Client: The target is a DUF3757 domain-containing protein from Yersinia.

Target sequence: MTTKLVALSLFLFSQYILADEKFSCPSKSEINHQQGVYTSNDGKWLGVSLGTENNGYINSFMHVIYIPYKNLDQKIGTLTSCKYSLEFGSVDMYFRDEDSLGDGGMYLSIEGEINWLKSPELLYGSEAYMCTATHTNQCILKRLTHDIVSAYKATF

Starting minibinder: SDDDSTEETLKAIAEALYLKMERIKKIGKNDGDDVEEEIEELKEELKEVEEKIKKRRKKADDE

Predicted starting complex, target first:
Amino acid sequence: MTTKLVALSLFLFSQYILADEKFSCPSKSEINHQQGVYTSNDGKWLGVSLGTENNGYINSFMHVIYIPYKNLDQKIGTLTSCKYSLEFGSVDMYFRDEDSLGDGGMYLSIEGEINWLKSPELLYGSEAYMCTATHTNQCILKRLTHDIVSAYKATF
Amino acid sequence: SDDDSTEETLKAIAEALYLKMERIKKIGKNDGDDVEEEIEELKEELKEVEEKIKKRRKKADDE
């Protein structure tokens, strides 16, 4: 009894610890703008627009692009940027809170998520998926922990 | 101050260029195209920003 209960609890606890985290581009209301610099409230997203053709407050979210890694069986990938329209032009925002443990830690999955469509064109030679939903909370990814990615790399 | 604010803006531009370069490099390595020309263009932009920062610091020192 105790051995089976302990094993079940450890299994459930392990599953909880390895659970992925929902991840999305910052919402329009989370982005601040000063002198052509766009930052999210949590400090994890950065974009810069300069010149007269790209300027002003964020009007709307446009899209986000996901690139699956071929060497991870195309099940784990990364974002390029989150793109927003401005009063004039657009701005790309980049995730800056990368994992400092080795190979640069933004590992994402769109497996099982809706609203992702395969792009008809390659991006820098890679397959790309685009989410163009109206709101960033409709373009959901799962952020994988370094431990999960390392275990996956060890299997493949 | 205006001097501090401007340098912070230039530093943000430099970081955004670096982040963009790192994204493009990762995508290029992922069984993709040679992105060397695009990376070199971004490196040139980064150099220009770095020179503006140096020039701003030199002007501040001279005053």

Consultant: All structures and binding outcomes here are computed, not measured.

Client: Does the A12P/G32A design hold on to the target more tightly?

Consultant: Seemingly not; its predicted grip loosens. P12 still touches target V37, and loop position 32 has no lasting contact either way. However, binder S5, T9 and R23 lose contacts with target Q35, V37 and T78. Proline may distort the first helix, though the two substitutions are not separated.

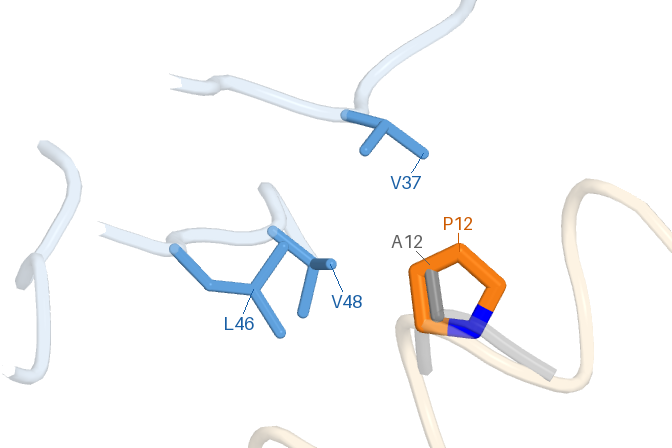
A12P beside target V37, L46 and V48, with the old side chain gray, the new one orange and target residues blue. Here and below, any dashes link polar atoms that lie close in one sampled model; only those that persist from model to model count as bonds in the text.

Client: Would A16M/L19F disrupt binding?

Consultant: Yes, binding is predicted to suffer. In the first helix, M16 reaches beyond target V48 to L46 and Y94, while F19 trades target Y94 for L101. The binder shifts, and its I27 leaves target T80 and S126. Perhaps the combined bulk does not fit the original pose.

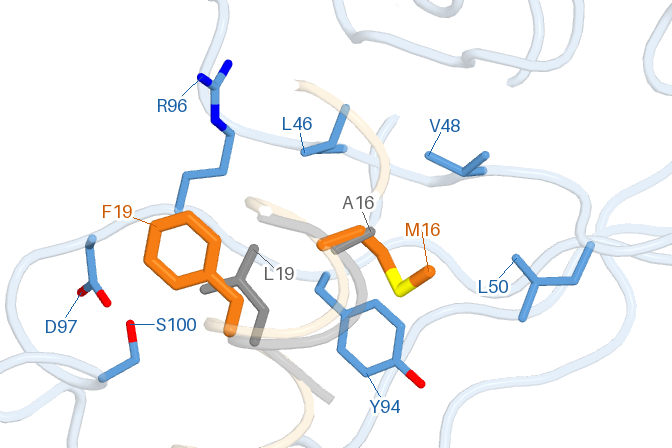
A16M/L19F with target L46, V48, Y94 and R96.

Client: Does D34H render the binder less effective?

Consultant: Yes, less effective in the prediction. This loop position goes from no stable contact to grazing target Y124, while binder I27 and N30 lose hydrogen bonds to target S126 and P68. The cost may be indirect, through the loop's shape.

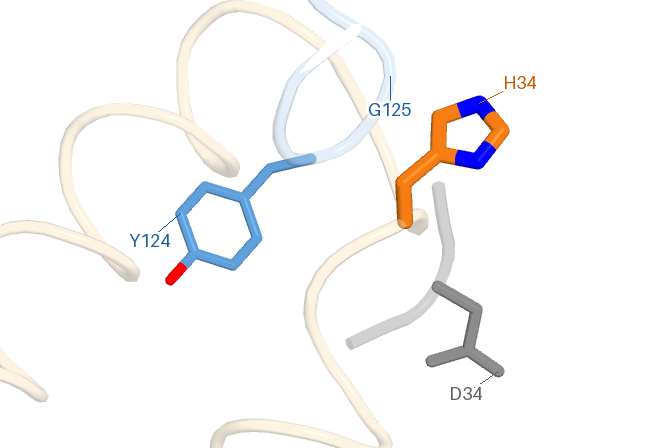
D34H near target Y124 and G125.

Client: Can I order N30E/D31W/V35M without worrying about losing binding?

Consultant: No, predicted binding drops sharply. At the first helix's end, N30 hydrogen-bonds to target S126 and the backbone of P68 and K70. E30 exchanges these for a bond to target N71 and a salt bridge with K153. W31 replaces a salt bridge to target K70 with packing along that loop. M35 stays against target Y124, but binder I27 loses it, along with T80 and S126. The new contacts apparently cannot replace the old.

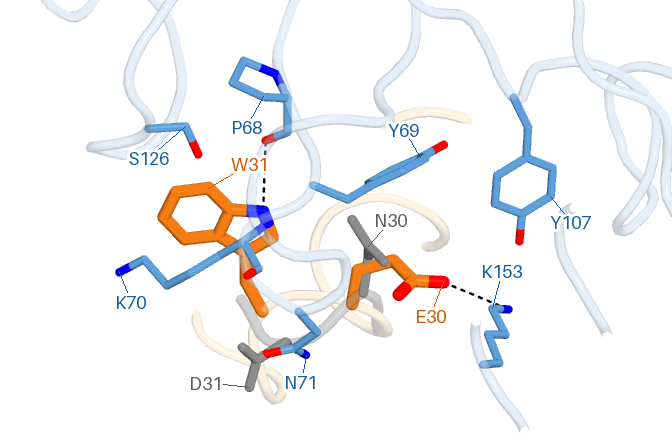
N30E/D31W with target P68, K70, N71, S126 and K153, the old binder overlaid on the new pose.

Client: Does E38S give a tighter hold?

Consultant: Seemingly not; the modelled grip loosens. E38, in the second helix, rests against target Y124, and serine seems too short to do more than brush that ring.

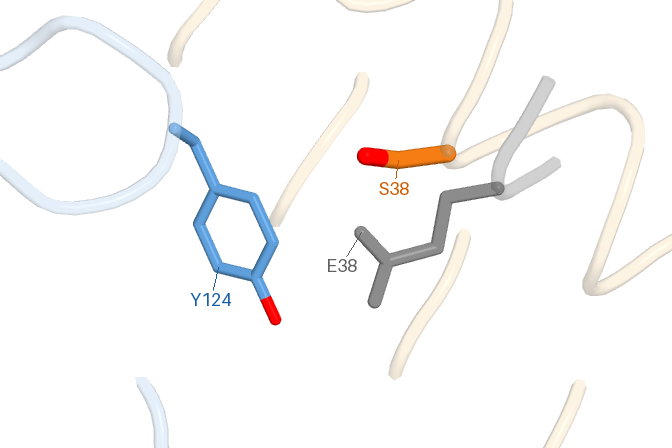
E38S beside target Y124.

Client: Would L19Q/K20I disrupt binding?

Consultant: Yes, severely, according to the prediction. Both original first-helix residues lie against target Y94, and L19 also meets target R96. The variant cannot be placed reliably, so its contacts are unknown. Losing the cover over Y94 is a plausible cause, but neither substitution can be singled out.

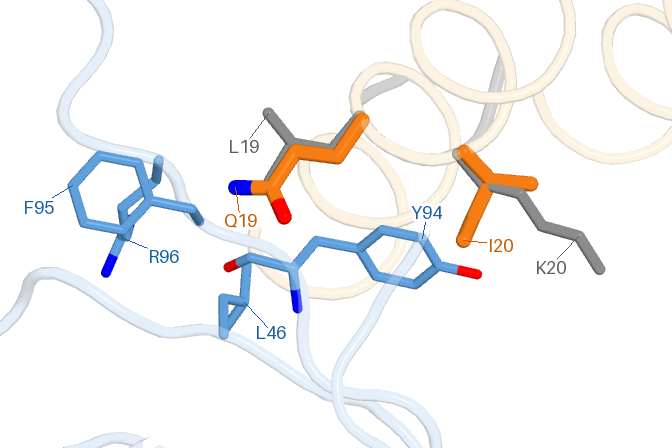
L19Q/K20I overlaid on the earlier pose, with target L46, Y94, F95 and R96.

Client: Does I27L make the binder less effective?

Consultant: Yes, it is predicted to be less effective. Late in the first helix, I27 nestles among target I67, T80, L123 and Y124, its backbone bonding to S126. Leucine keeps I67 and Y124 and adds T78, but loses the rest. Shape seems to matter here as well as hydrophobicity.

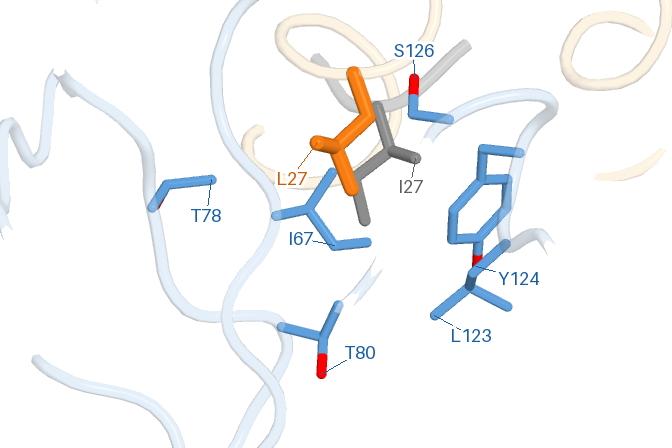
I27L among target I67, T78, T80, L123, Y124 and S126.

Client: Can I order E15A without losing binding?

Consultant: No, expect a large drop. From the first helix, E15 leans on target L46 and forms a salt bridge with R96. Alanine hardly reaches either and has no charge to offer the arginine.

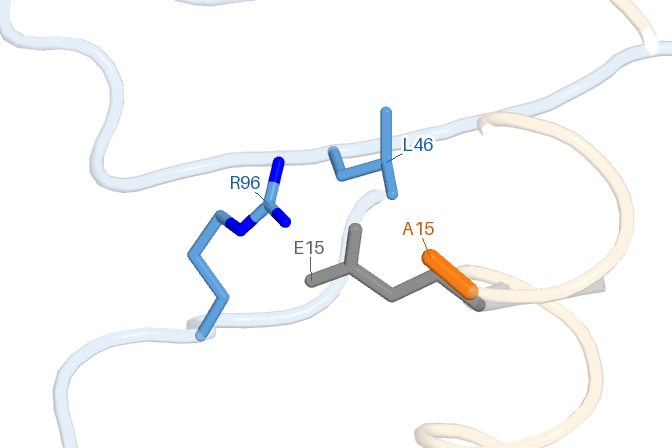
E15A with target L46 and R96.

Client: Does E15V/D31P hold on more tightly?

Consultant: Seemingly not; its computed grip is far looser. V15 keeps target L46 but loses the salt bridge to R96, and P31 loses the one to target K70. Proline may also strain the helix end, so either substitution could be responsible.

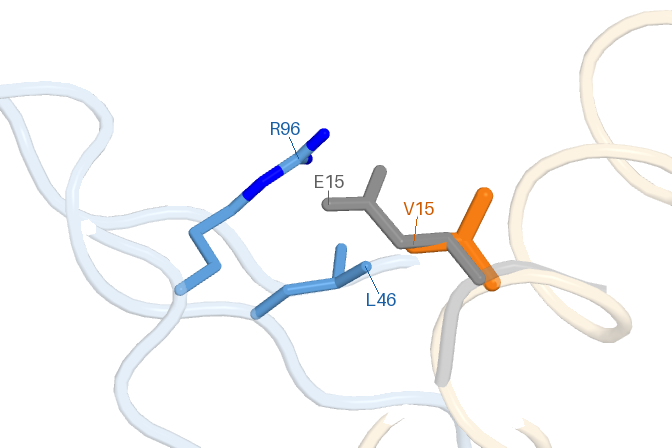
E15V with target L46 and R96.

Client: Would I24W disrupt binding?

Consultant: Yes, modelled binding weakens. This first-helix position keeps target Y124 and gains L123, but binder I27 loses target T80 and Y124. The large ring probably crowds its neighbor one turn along.

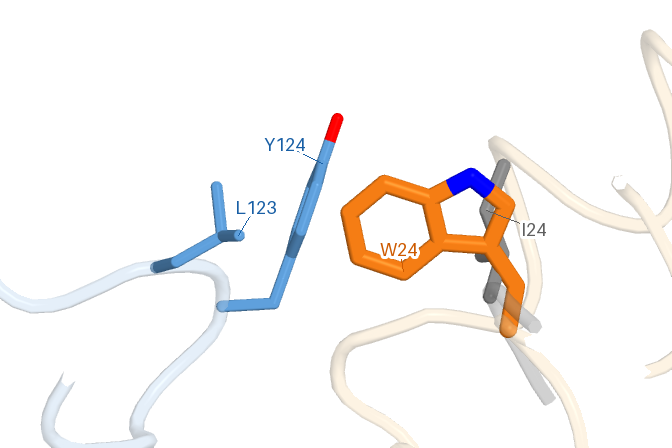
I24W beside target L123 and Y124.

Client: Does R23F render the binder less effective?

Consultant: Yes, far less effective, as modelled. In the first helix, R23 lies against target T80 and Y94, hydrogen-bonds to T78 and pairs with E98. Phenylalanine retains only T80. A rigid ring may fit poorly where a flexible chain can bend.

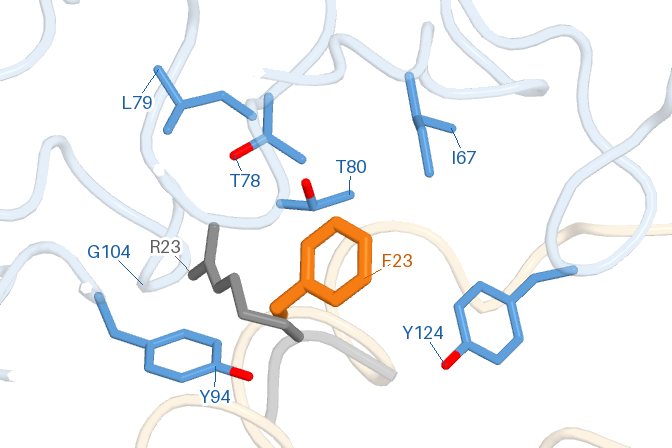
R23F with target T78, T80, Y94 and Y124.

Client: Can I order I13T/R23M/E44Q without worrying about binding?

Consultant: Yes, predicted binding improves, and this replaces the starting sequence as the working design. In the first helix, T13 only skims target V48 and L50, which isoleucine covered. M23 gives up arginine's polar bonds and settles against target T80 and Y124. Position 44, in the second helix, stays out of contact, while binder N30 gains bonds to target N71. Flexible, nonpolar methionine may suit its site, but the credit cannot be divided.

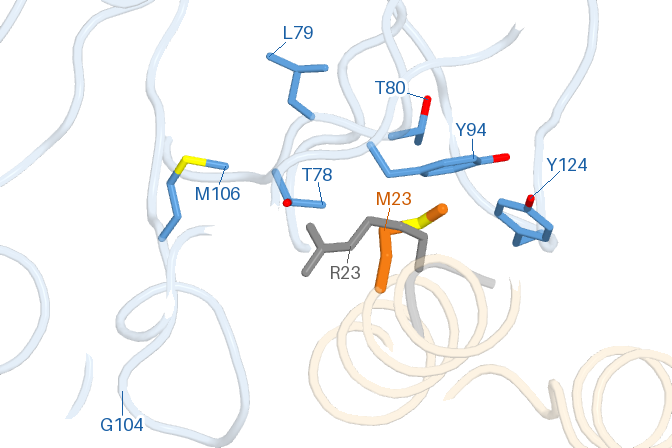
R23M with target T78, T80, Y94 and Y124.

Client: Does adding A16Q tighten the hold?

Consultant: Seemingly not; the predicted grip stays similar. Where alanine only grazes the target, glutamine bonds to the backbone of target V48 and meets Y94. Binder L19 loses target L46, possibly offsetting that gain. The working design keeps A16.

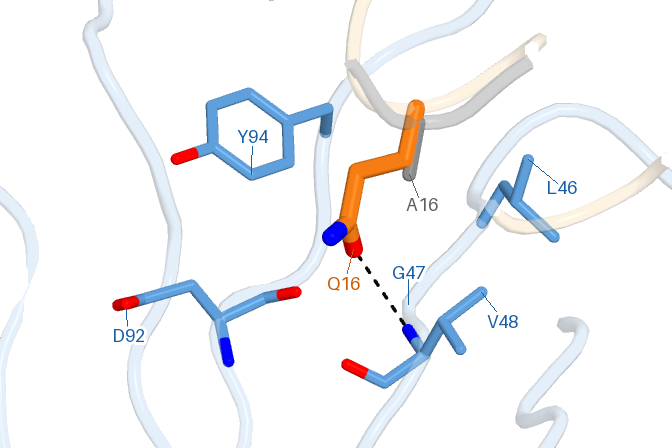
A16Q with target L46, V48 and Y94.

Client: Would T9S disrupt binding?

Consultant: No, computed binding looks undisturbed. Early in the first helix, T9 bonds to the backbone of target Q35 and touches V37. Serine scarcely reaches either, suggesting these contacts contribute little. T9 stays.

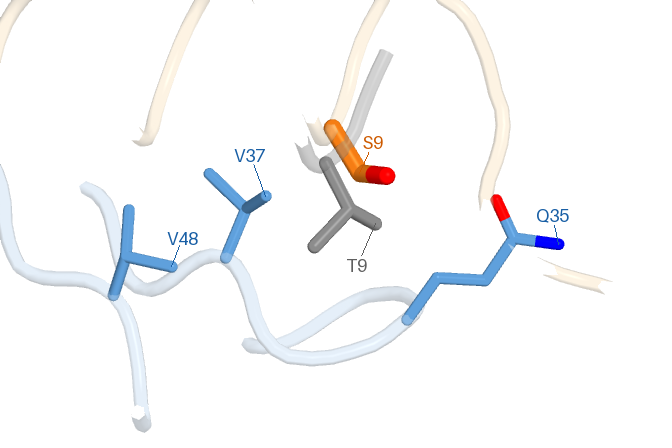
T9S near target Q35, V37 and V48.

Client: Does I27D make the binder less effective?

Consultant: Yes, much less effective in the prediction. Aspartate keeps target I67 but loses T78 and Y124, and binder N30 loses contacts with target Y69 and N71. Burying a charge in this largely nonpolar patch is probably costly.

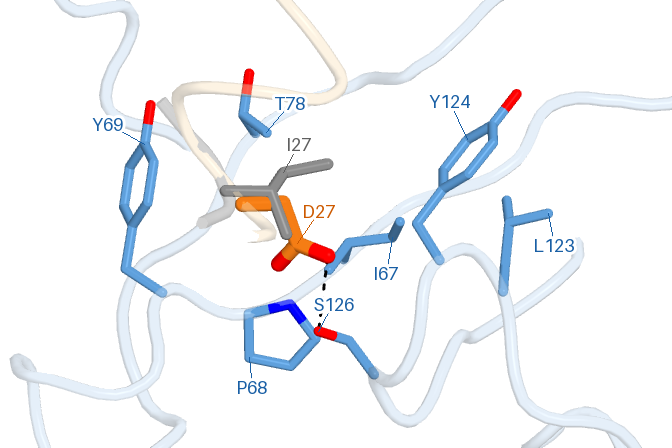
I27D among target I67, Y69, T78 and Y124.

Client: Can I order A12L/M23Q/D33P without losing binding?

Consultant: No, binding is expected to drop. L12 adds target L46, and Q23 swaps nonpolar packing for hydrogen bonds to target T78 and L79. In the loop, P33 touches target Y124 but gives up aspartate's salt bridge to K70 and bond to S126. The losses at 23 or 33 may outweigh the gains.

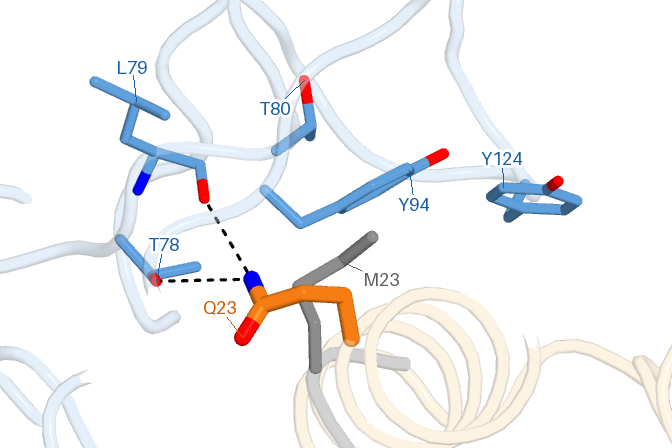
M23Q with target T78, L79, T80 and Y124.

Client: Does D31G hold on more tightly?

Consultant: Seemingly yes; predicted binding improves, and G31 joins the working design. Aspartate's contacts with target Y69 and K70 go, and glycine bonds to target S126 through its backbone. Binder T13 and A16 settle onto target V48. The contacts do not clearly explain the gain; glycine's backbone freedom may help the helix end turn.

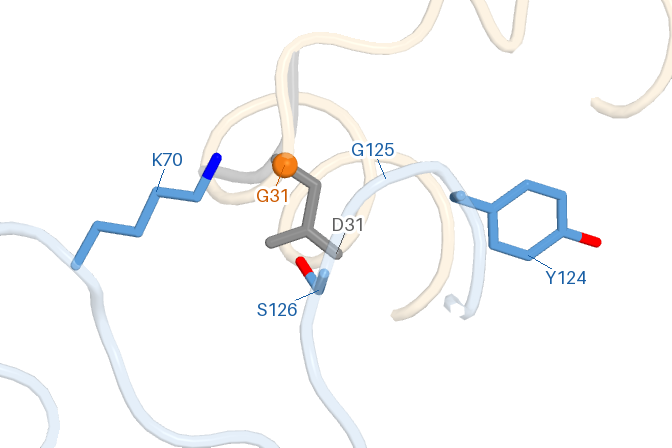
D31G with target K70, Y124, G125 and S126, the old binder overlaid on the new pose.

Client: Would S1T/A16Y disrupt binding?

Consultant: No, it enhances predicted binding, and both enter the working design. Alanine meets only target V48, whereas tyrosine spreads across G47, V48 and Y94. Binder M23 also moves from target L79 to Y94. Position 1 has no lasting contact either way, so the ring is the likelier contributor, though it is not tested alone.

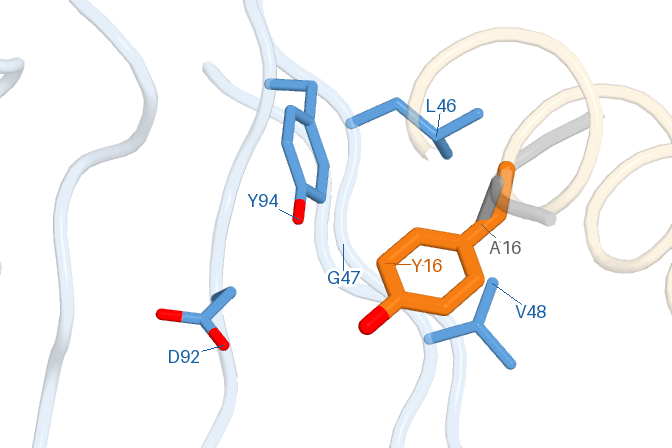
A16Y with target G47, V48 and Y94.

Client: Does Y16A/D33P/D34H render the binder less effective?

Consultant: Yes, far less effective by prediction. A16 loses target G47 and Y94, P33 loses target Y124 and G125, and position 34 remains out of contact. Binder M23 and I27 lose packing too. The result fits a role for both Y16 and D33 without separating them.

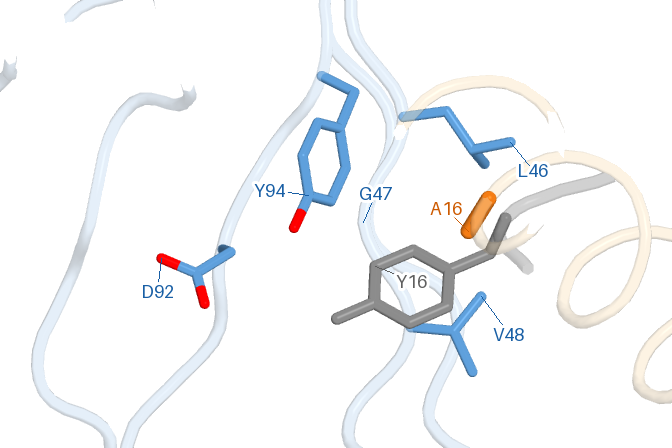
Y16A with target G47, V48 and Y94.

Client: Which design comes out best overall?

Consultant: The one carrying S1T/I13T/A16Y/R23M/D31G/E44Q, which has a confidently modelled interface and is predicted to bind far better than the start.

Final sequence: TDDDSTEETLKATAEYLYLKMEMIKKIGKNGGDDVEEEIEELKQELKEVEEKIKKRRKKADDE

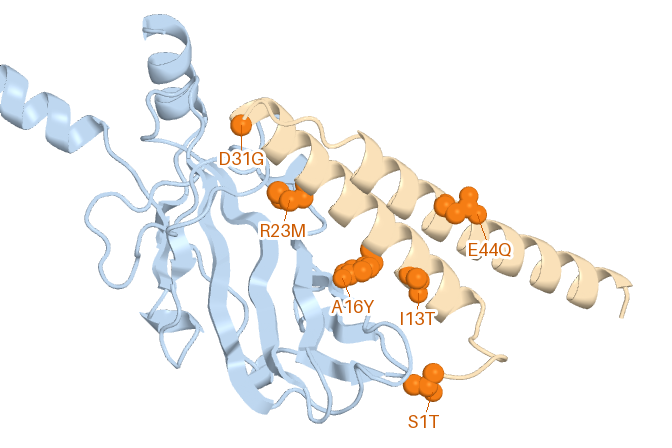
The final complex, with the target pale blue, the binder pale orange and side chains that differ from the start as orange spheres.

Client: What does this target want from a binder?

Consultant: The predictions favor a helix laid across the target's strands. On the binder, they favor an acidic E15 facing target R96, an aromatic Y16 over target G47, V48 and Y94, and L19 and K20 against that same Y94. Position 23 seems to suit a flexible chain such as methionine near target T80, and position 27 prefers isoleucine among target I67, T80, L123 and Y124.

Around the helix end, they favor N30 bonding to the target's loop backbone, glycine at 31 and D33 beside target G125, with binder I24, V35 and E38 surrounding target Y124.

They argue against shortening 15 or 38, phenylalanine at 23, tryptophan at 24, and leucine or aspartate at 27. Prolines at 12, 31 and 33 are also suspect, though each appears only alongside other substitutions.